# An antibody Fv against a bacterial DUF1330 domain-containing protein

The binder covers a patch of a bacterial DUF1330 domain-containing protein where one face of a helix lies beside a stretch of loops and short strands. The patch mixes aromatic, aliphatic and charged side chains with exposed backbone. Every structure and binding outcome here is a computed prediction, and none is a measurement.

Target sequence: MAAYLLARVEVTDWDRYKEYTKKTPGAIAKYGGKFIVRAGDMVTLEGPEETRRVVLIEFPSFEKAKEFYYSHEYQEAKKLRAGAATGQFLAIDGVD

Starting Fv: VH: EVQLQQSGPELEKPGASVKISCMASGYNILEAYMNWVKQSNGKSLEWIGNINDFEDYLRYNQKFKDKATLTVDKSSSTAYMQLKSLTSEDSAVYYCARGGPGNRGSLFFPYWGQGTSVTVSS VL: DIVMTQSPATLSVTPGDRVSLSCRASQSIFFFLHWYQQKSHESPRLLIKYASESIIPSRFSGSGSGSDFTLSINSVEPEDVGVYYCQNSFTKTRTFGSGTKLEIK

Here is the predicted structure of the unmutated complex.
Amino acid sequence: MAAYLLARVEVTDWDRYKEYTKKTPGAIAKYGGKFIVRAGDMVTLEGPEETRRVVLIEFPSFEKAKEFYYSHEYQEAKKLRAGAATGQFLAIDGVD
Amino acid sequence: EVQLQQSGPELEKPGASVKISCMASGYNILEAYMNWVKQSNGKSLEWIGNINDFEDYLRYNQKFKDKATLTVDKSSSTAYMQLKSLTSEDSAVYYCARGGPGNRGSLFFPYWGQGTSVTVSS
Amino acid sequence: DIVMTQSPATLSVTPGDRVSLSCRASQSIFFFLHWYQQKSHESPRLLIKYASESIIPSRFSGSGSGSDFTLSINSVEPEDVGVYYCQNSFTKTRTFGSGTKLEIK
Repeated sequence: MAAYLLARVEVTDWDRYKEYTKKTPGAIAKYGGKFIVRAGDMVTLEGPEETRRVVLIEFPSFEKAKEFYYSHEYQEAKKLRAGAATGQFLAIDGVD
Repeated sequence: EVQLQQSGPELEKPGASVKISCMASGYNILEAYMNWVKQSNGKSLEWIGNINDFEDYLRYNQKFKDKATLTVDKSSSTAYMQLKSLTSEDSAVYYCARGGPGNRGSLFFPYWGQGTSVTVSS
Repeated sequence: DIVMTQSPATLSVTPGDRVSLSCRASQSIFFFLHWYQQKSHESPRLLIKYASESIIPSRFSGSGSGSDFTLSINSVEPEDVGVYYCQNSFTKTRTFGSGTKLEIK
């Protein structure tokens, strides 16, 4: 049913990254996504300390999460963060 | 290398307002939350709230929600706290503070400003 | 809000003593407890995070979990004079203890 996009992002140019984040809410909403974690308080409970900005977005389905990522809207926004951040982006299917 | 430099001492009359600044250097002010702490009588510490302008995040301790206003000016890398309707109970030292790596919301505070003394005359 | 109770309020010691400062939370905060030292005319300095994780290897060590916590100084030195605070971060409102003042006799 629901699926998730998990992003762990190291930002190196906050001004340019902000321009990217201005575009992403619209693209996320178009594919039925909503933020459920947006850089909230975090503690590393086990393993190497996570120091990156962590985001979790819920989508109606695994297909929608993938469609969002490869959409024209998101891919245009993604260009704005080129050279301003690096990270890991995962689409993860949820349980029923 | 992270440094927080606060504005100087304030002497004010009851009913006035004061605005304390905290200039951040050694990092981009958008990457971490800025917290404010009140120290009364040289001993009691109270967390006032925190702000991150990039995340549109602003939280107050309920005790201070009608007393303090937190803002950030990214262009000057400076956080501000305004205290309104001053009374003698607002006389204290006020600190800005932030968390370390992996602690953006500041569960604990390795970095502190030097403090700003506010004195409200009776 | 979680109330943090520190004891004793003042502790007078001789250099070289091993001392323990107590901090108790009004409910379990698991390990979300941090310790600070504040010397006269200075801002607080973080010593211990998450109950027992030392920021810098030192004579200070922290222990405890749940609602009862201890800061230990294995051999007090004159420069350790100051006030020691515990701080809760389990809840969104961060709360501090009232402090323990450490003095040299």

Binder residues are marked VH or VL and numbered sequentially along each chain, without an antibody numbering scheme. Residues with no chain label belong to the target. Each variant is built on and compared with the working design, meaning the best one so far.

At the outset, VH CDR1 rests on Trp14, and VH CDR2 reaches both the helix and the basic pair Arg38 and Arg53. VH CDR3 and the VL loops meet the region around Asp41 and Val43.

Variant 1. With isoleucine in place of VH Tyr33 and lysine in place of VH Pro101, the complex is predicted to be about as tight as before. Isoleucine cannot make the tyrosine's hydrogen bond to the Ala39 backbone, and the lysine, in CDR3, only grazes Glu10 and Thr51. Framework residue VH Lys74 trades a salt bridge with Asp15 for contact with Lys18. The lost bonds appear dispensable here, or are offset. The starting Fv remains the working design.

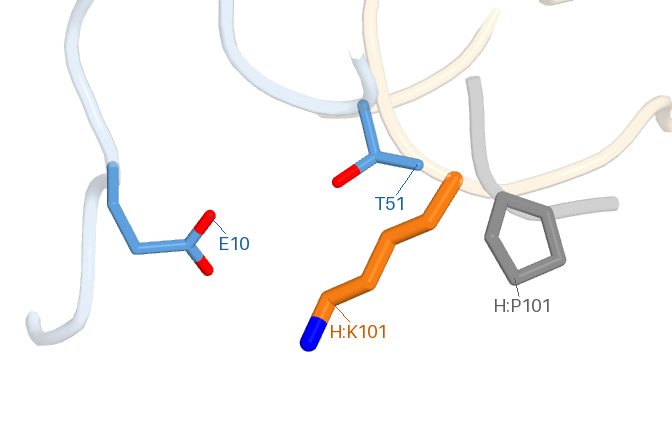
Lysine in place of VH Pro101 near Glu10 and Thr51, with the old side chain gray, the new one orange and target residues blue. Throughout, dashed lines are the polar contacts of just the one model drawn; only those that persist from model to model count as bonds in the text.

Variant 2. For valine in place of VH Leu30 and serine in place of VH Arg104, the computed verdict is reduced binding. The leucine lies against Trp14, and the arginine lies against Arg53 despite their like charges. Shortening both may remove useful surface, but the variant has no reliably placed structure, so its contacts are unknown. Neither replacement is kept.

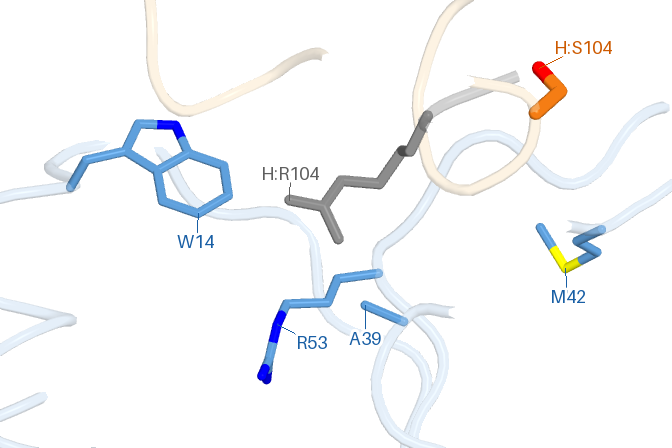
Serine in place of VH Arg104, laid onto the earlier pose with Trp14, Ala39, Met42 and Arg53.

Variant 3. Carrying phenylalanine in place of VH Leu30 and aspartate in place of VH Leu107, the Fv is predicted to perform on par with the working design. The ring takes over the contact with Trp14, while VH position 107 moves from Asp41 to Val43. VH Glu31 loses a hydrogen bond to Trp14, and VH Glu55 its salt bridge with Arg38. The pair seems tolerated but is not carried forward.

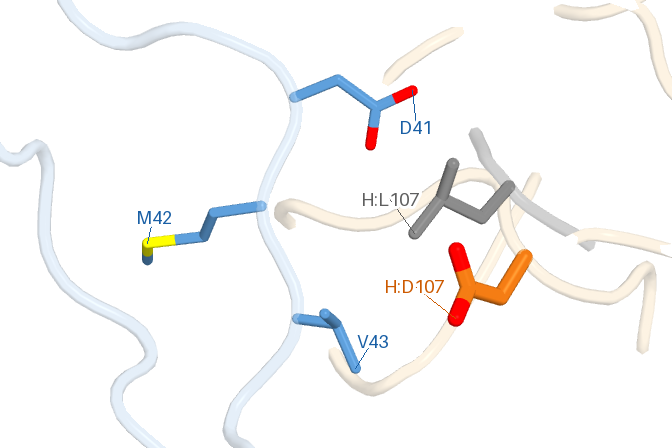
Aspartate in place of VH Leu107, with Asp41, Met42 and Val43.

Variant 4. With proline in place of VH Asp53, predicted affinity increases. Neither residue holds a steady target contact, yet the pose shifts. The backbone of neighbouring VH Phe54 gains a hydrogen bond to Lys18, VH Glu55 settles against Arg38 rather than Ala39, and VH Arg104 escapes the like charge of Arg53 and touches Thr51. Proline restricts backbone rotation, so it plausibly holds CDR2 in a shape that suits the helix. This becomes the working design.

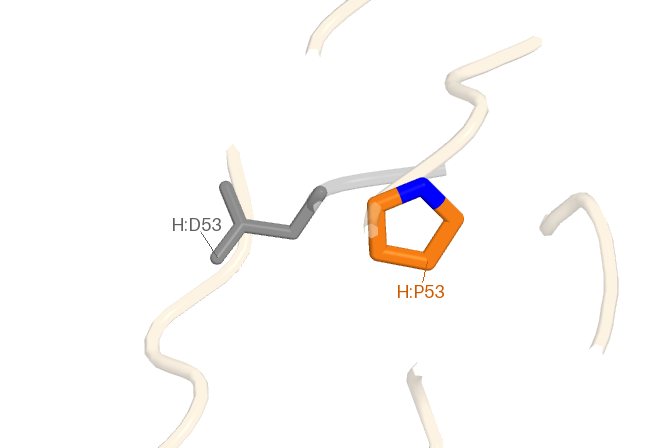
Proline in place of VH Asp53, with no target residue close enough to be drawn.

Variant 5. The complex bearing glutamine in place of VH Tyr33 and leucine in place of VH Phe54 is modelled as tighter than the working design's. Glutamine preserves the hydrogen bond to the Ala39 backbone. Leucine keeps the phenylalanine's contacts with Trp14, Tyr17, Lys18, Thr21 and Arg53, whose rings and carbon stems suit a nonpolar side chain. VH Asn28 gains a hydrogen bond to Asp15, VH Leu30 reaches Lys18, and the VH Pro53 backbone bonds to Lys18. Smaller side chains may let the loops sit closer, though the credit cannot be divided. Both replacements are kept.

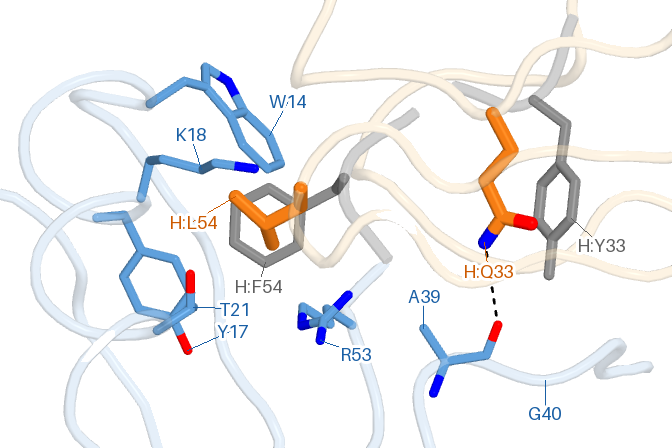
Leucine in place of VH Phe54 and glutamine in place of VH Tyr33, with Trp14, Tyr17, Lys18, Thr21, Ala39 and Arg53.

Variant 6. The predicted verdict on leucine in place of VH Asn52 and isoleucine in place of VH Leu54 is weaker binding. VH Leu52 rests on Ala39, which the asparagine only brushes. Isoleucine keeps most of the pocket contacts but swaps packing against Thr21 for a hydrogen bond from its backbone. VH Gln33 switches from Ala39 to Asp41, and VH Asn103 leaves Trp14 and Arg53 for Ala39 and Gly40. Branching next to the backbone may fit the pocket less well, or VH Leu52 may displace its neighbours. The working design stands.

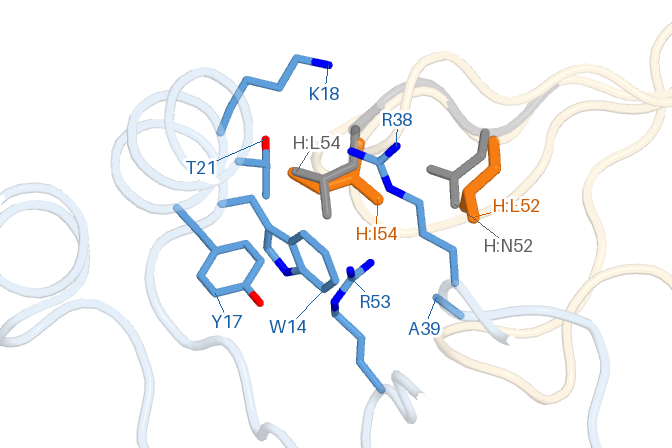
Isoleucine in place of VH Leu54 and leucine in place of VH Asn52, with Trp14, Tyr17, Lys18, Thr21, Ala39 and Arg53.

Variant 7. Given glutamine in place of VH Leu30 and tryptophan in place of VL Phe32, the Fv is expected to perform far worse than the working design. Glutamine still touches Trp14 but lets go of Lys18, and the backbone hydrogen bonds from VH Pro53 and VH Leu54 to Lys18 disappear. Tryptophan extends the light chain's contact from Val43 to Leu45, which evidently does not compensate. Either replacement could be loosening the hold on the helix, and both are dropped.

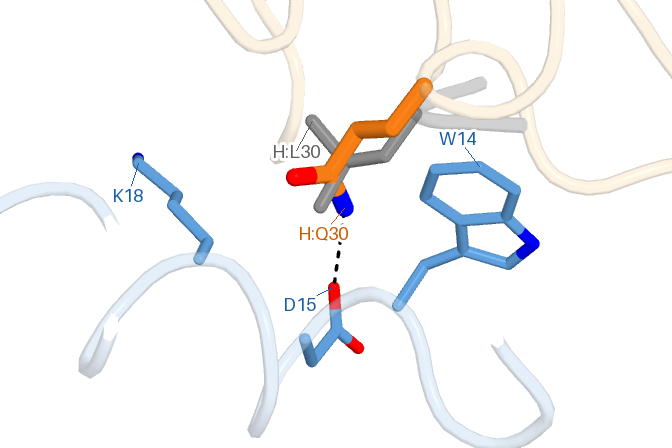
Glutamine in place of VH Leu30, with Trp14, Asp15 and Lys18.

Variant 8. With leucine in place of VH Pro53 and glycine in place of VH Leu54, computed affinity falls sharply. Both positions keep their backbone hydrogen bonds to Lys18, but glycine has no side chain to fill the pocket. VH Gln33 loses its bond to Ala39, and VH Asn103 loses Trp14 and Arg53, although VH Ser106 picks up Asp41. An empty pocket and a more flexible loop are both likely costs. The variant is set aside.

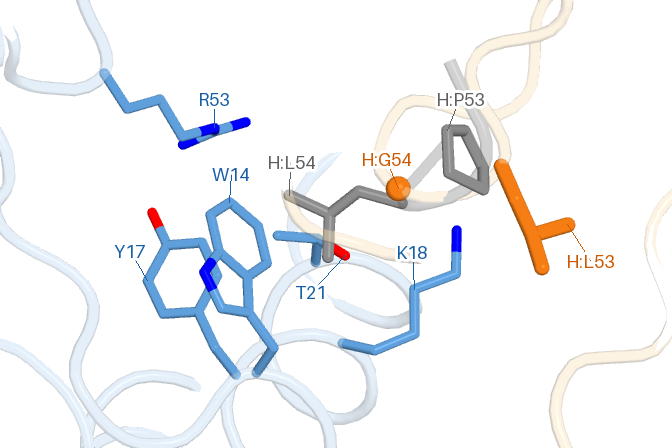
Glycine in place of VH Leu54 and leucine in place of VH Pro53, with Trp14, Tyr17, Lys18, Thr21 and Arg53.

Variant 9. The complex with aspartate in place of VH Glu55 is predicted to be much the same as with the working design. The shorter acid still lies against Arg38 and forms salt bridges with both Arg38 and Arg53, while VH Arg59 loses its bridge to Asp41. Either length of acid seems to serve this basic pair. The working design keeps its glutamate.

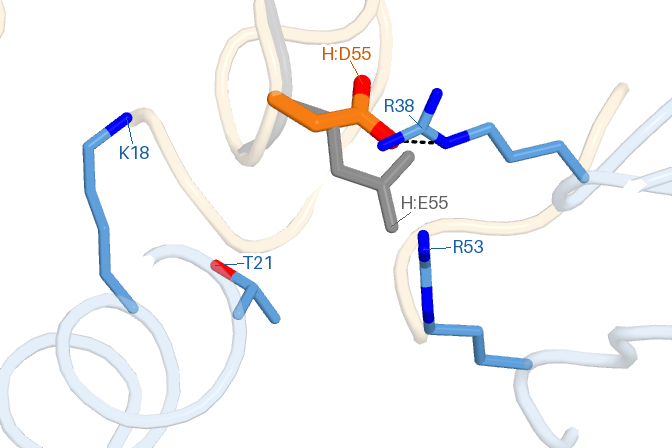
Aspartate in place of VH Glu55, with Lys18, Thr21, Arg38 and Arg53.

Variant 10. For methionine in place of VH Leu30 and valine in place of VH Gly105, the modelled verdict is greatly reduced binding. Methionine retains Trp14 and Lys18 and adds Asp15. The glycine makes backbone-to-backbone hydrogen bonds with Ala39 and Gly40, whereas valine merely skims Asp41 and Met42. VH Asn28 and VH Gln33 also lose their hydrogen bonds, and VH Leu54 slips off Thr21. A side chain at VH position 105 may block the close approach of the two backbones, though it is not tested alone. Neither replacement is kept.

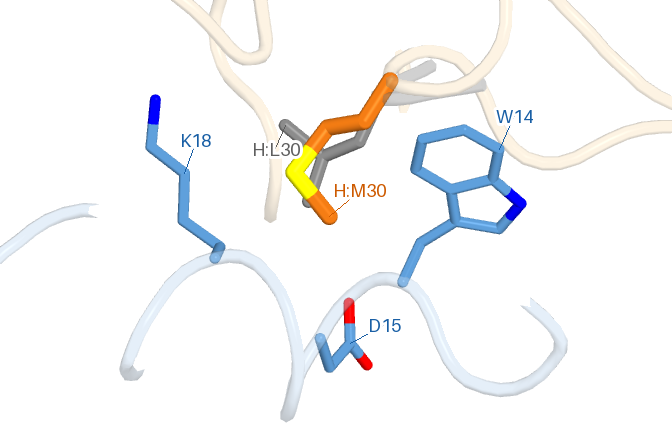
Methionine in place of VH Leu30, with Trp14, Asp15 and Lys18.

Variant 11. With tyrosine in place of VL Arg94, the Fv is predicted to do far worse against the target. This CDR3 arginine forms a salt bridge with Asp41, and tyrosine offers only an uncharged hydrogen bond. The heavy chain is affected too: VH Gln33 loses Ala39, VH Leu54 loses Thr21, and VH Asn103 loses Trp14. Since this is the only replacement, it suggests that the charge pair helps anchor the whole Fv. The arginine stays.

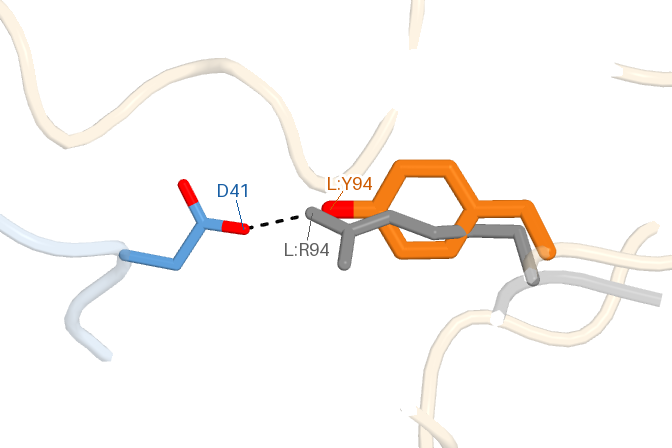
Tyrosine in place of VL Arg94, with Asp41.

Variant 12. With aspartate in place of VH Glu55 and isoleucine in place of VH Tyr57, affinity is expected to rise. Aspartate again keeps both salt bridges. The tyrosine has no steady target contact, but isoleucine lies against Arg38, whose long stem can accept nonpolar packing. VH Gly105 gives up its bond to Ala39. Because the aspartate alone makes little difference in variant 9, the gain probably comes from isoleucine, alone or in concert with it. Both enter the working design.

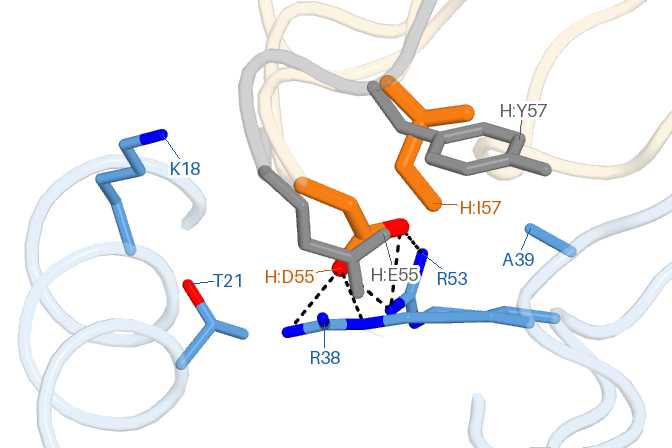
Aspartate in place of VH Glu55 and isoleucine in place of VH Tyr57, with Arg38, Ala39 and Arg53.

Variant 13. The complex bearing tyrosine in place of VH Leu54 and isoleucine in place of VL Phe32 is predicted to be much looser. Tyrosine keeps the pocket contacts and adds a hydrogen bond to Thr21, but VH Pro53 loses its bond to Lys18, and VH Asp55 loses its packing with Arg38 and its bridge to Arg53. Isoleucine hardly reaches Val43, although VL Phe31 moves onto Val43 and Leu45. The pocket accepts phenylalanine in the starting Fv, so a ring alone is unlikely to explain the fall. The added hydroxyl or the light-chain change may be responsible. Both replacements are dropped.

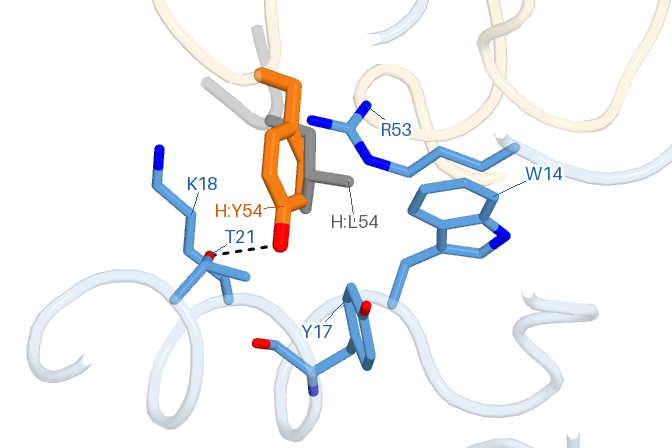
Tyrosine in place of VH Leu54, with Trp14, Tyr17, Lys18, Thr21 and Arg53.

Variant 14. The computed verdict on leucine in place of VH Gln33 and aspartate in place of VH Leu54 is much weaker binding. Leucine cannot hydrogen-bond to Ala39. The aspartate abandons the helix for salt bridges with Arg38 and Arg53, and the pose shifts. VH Asp55 loses its own bridge to Arg38, and the bonds from VH Asn28 to Asp15 and VH Pro53 to Lys18 break. The new charge pairs seem a poor exchange for a filled pocket. The working design is unchanged.

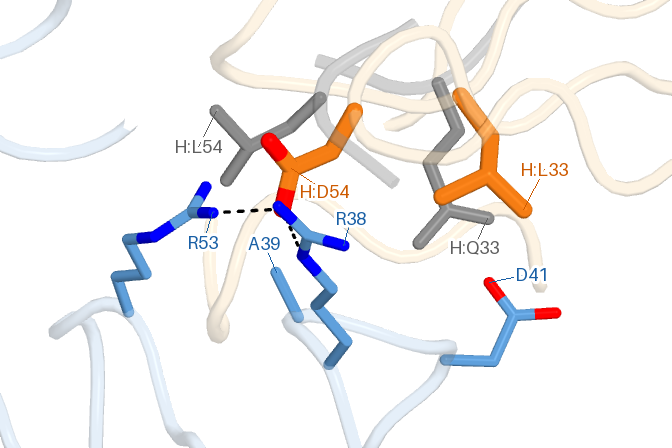
Aspartate in place of VH Leu54 and leucine in place of VH Gln33, with the old binder laid onto the new pose beside Arg38, Ala39, Asp41 and Arg53.

Variant 15. With leucine in place of VL Phe32 and asparagine in place of VL Phe90, the Fv is predicted to outperform the working design. Leucine maintains the contact with Val43, which VL Phe31 now shares, while VL position 90 has no steady target contact either way. In VH CDR3, VH Arg104 moves from Met42 to Arg52, the VH Ser106 backbone bonds to Asp41, and VH Gly105 releases Gly40. Removing two rings may give this loop room to resettle, but the contacts give no clear cause. Both replacements are carried forward.

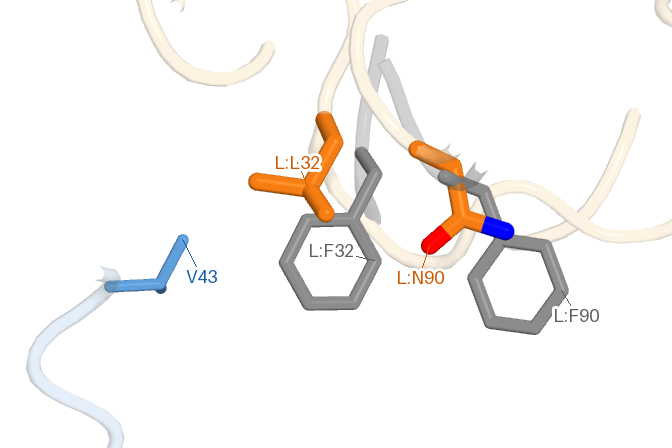
Leucine in place of VL Phe32 and asparagine in place of VL Phe90, with Val43.

Variant 16. With arginine in place of VH Ala32, aspartate in place of VH Asn52 and glycine in place of VH Pro101, modelled affinity increases. Only the aspartate steadily touches the target, resting on Ala39. New hydrogen bonds reach the target backbone, from VH Arg59 to Ala39, VH Gly102 to Met42 and VH Asn103 to Gly40. The salt bridges from VH Asp55 to Arg38 and VH Arg59 to Asp41 are lost, as is the contact of VH Asn103 with Trp14. Glycine may free CDR3 to follow the target loop, but no replacement is isolated. All three are kept.

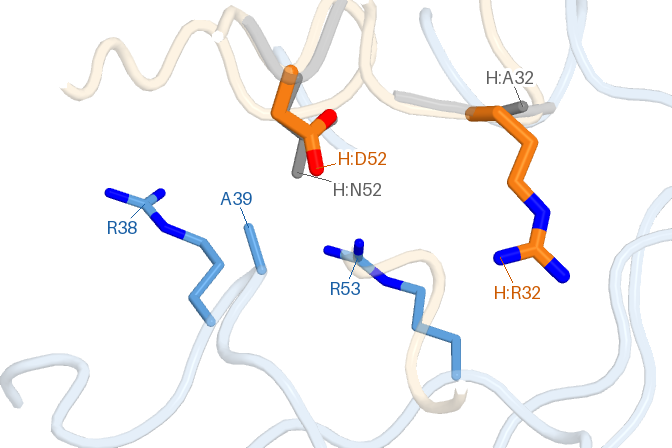
Aspartate in place of VH Asn52 and arginine in place of VH Ala32, with Arg38, Ala39 and Arg53.

The best design overall is variant 16, which also carries the replacements from variants 4, 5, 12 and 15. It is predicted to bind far better than the starting Fv, and its interface is modelled with confidence.

Final Fv: VH: EVQLQQSGPELEKPGASVKISCMASGYNILERQMNWVKQSNGKSLEWIGNIDPLDDILRYNQKFKDKATLTVDKSSSTAYMQLKSLTSEDSAVYYCARGGGGNRGSLFFPYWGQGTSVTVSS VL: DIVMTQSPATLSVTPGDRVSLSCRASQSIFFLLHWYQQKSHESPRLLIKYASESIIPSRFSGSGSGSDFTLSINSVEPEDVGVYYCQNSNTKTRTFGSGTKLEIK

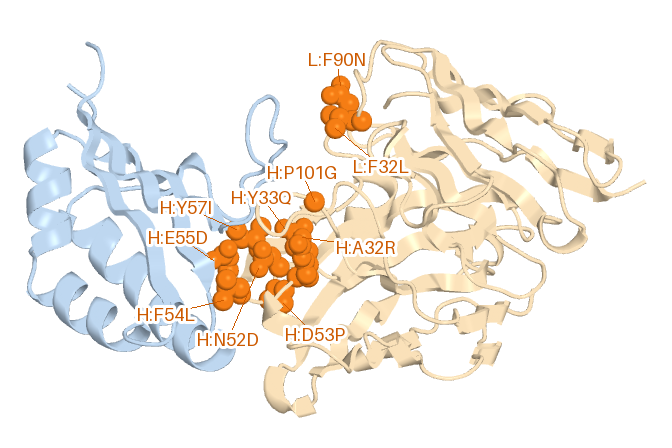
The final complex, with the target pale blue, the binder pale orange and the side chains that differ from the start as orange spheres.

## What the predictions favor

On the helix, the predictions favor a nonpolar side chain at VH position 54, filling the pocket of Trp14, Tyr17, Lys18, Thr21 and Arg53. Leucine appears in the best designs, and proline at VH position 53 seems to shape the loop for backbone bonds to Lys18. VH Leu30 covers Trp14 and Lys18, with VH Asn28 bonding to Asp15 and VH Asp56 pairing with Lys18.

Arg38 and Arg53 suit an acid of either length at VH position 55, with isoleucine at VH position 57 against Arg38. Asp41 calls for a positive partner, supplied by VL Arg94. The backbone from Ala39 to Met42 takes hydrogen bonds from VH Gln33, VH Arg59 and a glycine-rich VH CDR3, while Val43 and Leu45 suit nonpolar cover such as VL Phe31.

The clearest thing to avoid is giving up the VL Arg94 salt bridge. Glycine, aspartate, tyrosine or isoleucine at VH position 54, valine at VH position 105, and valine, glutamine or methionine at VH position 30 also appear only in variants predicted to bind less well, though each comes with a second replacement. An added contact is a poor guide when it comes at the expense of the hold on the helix or on Asp41.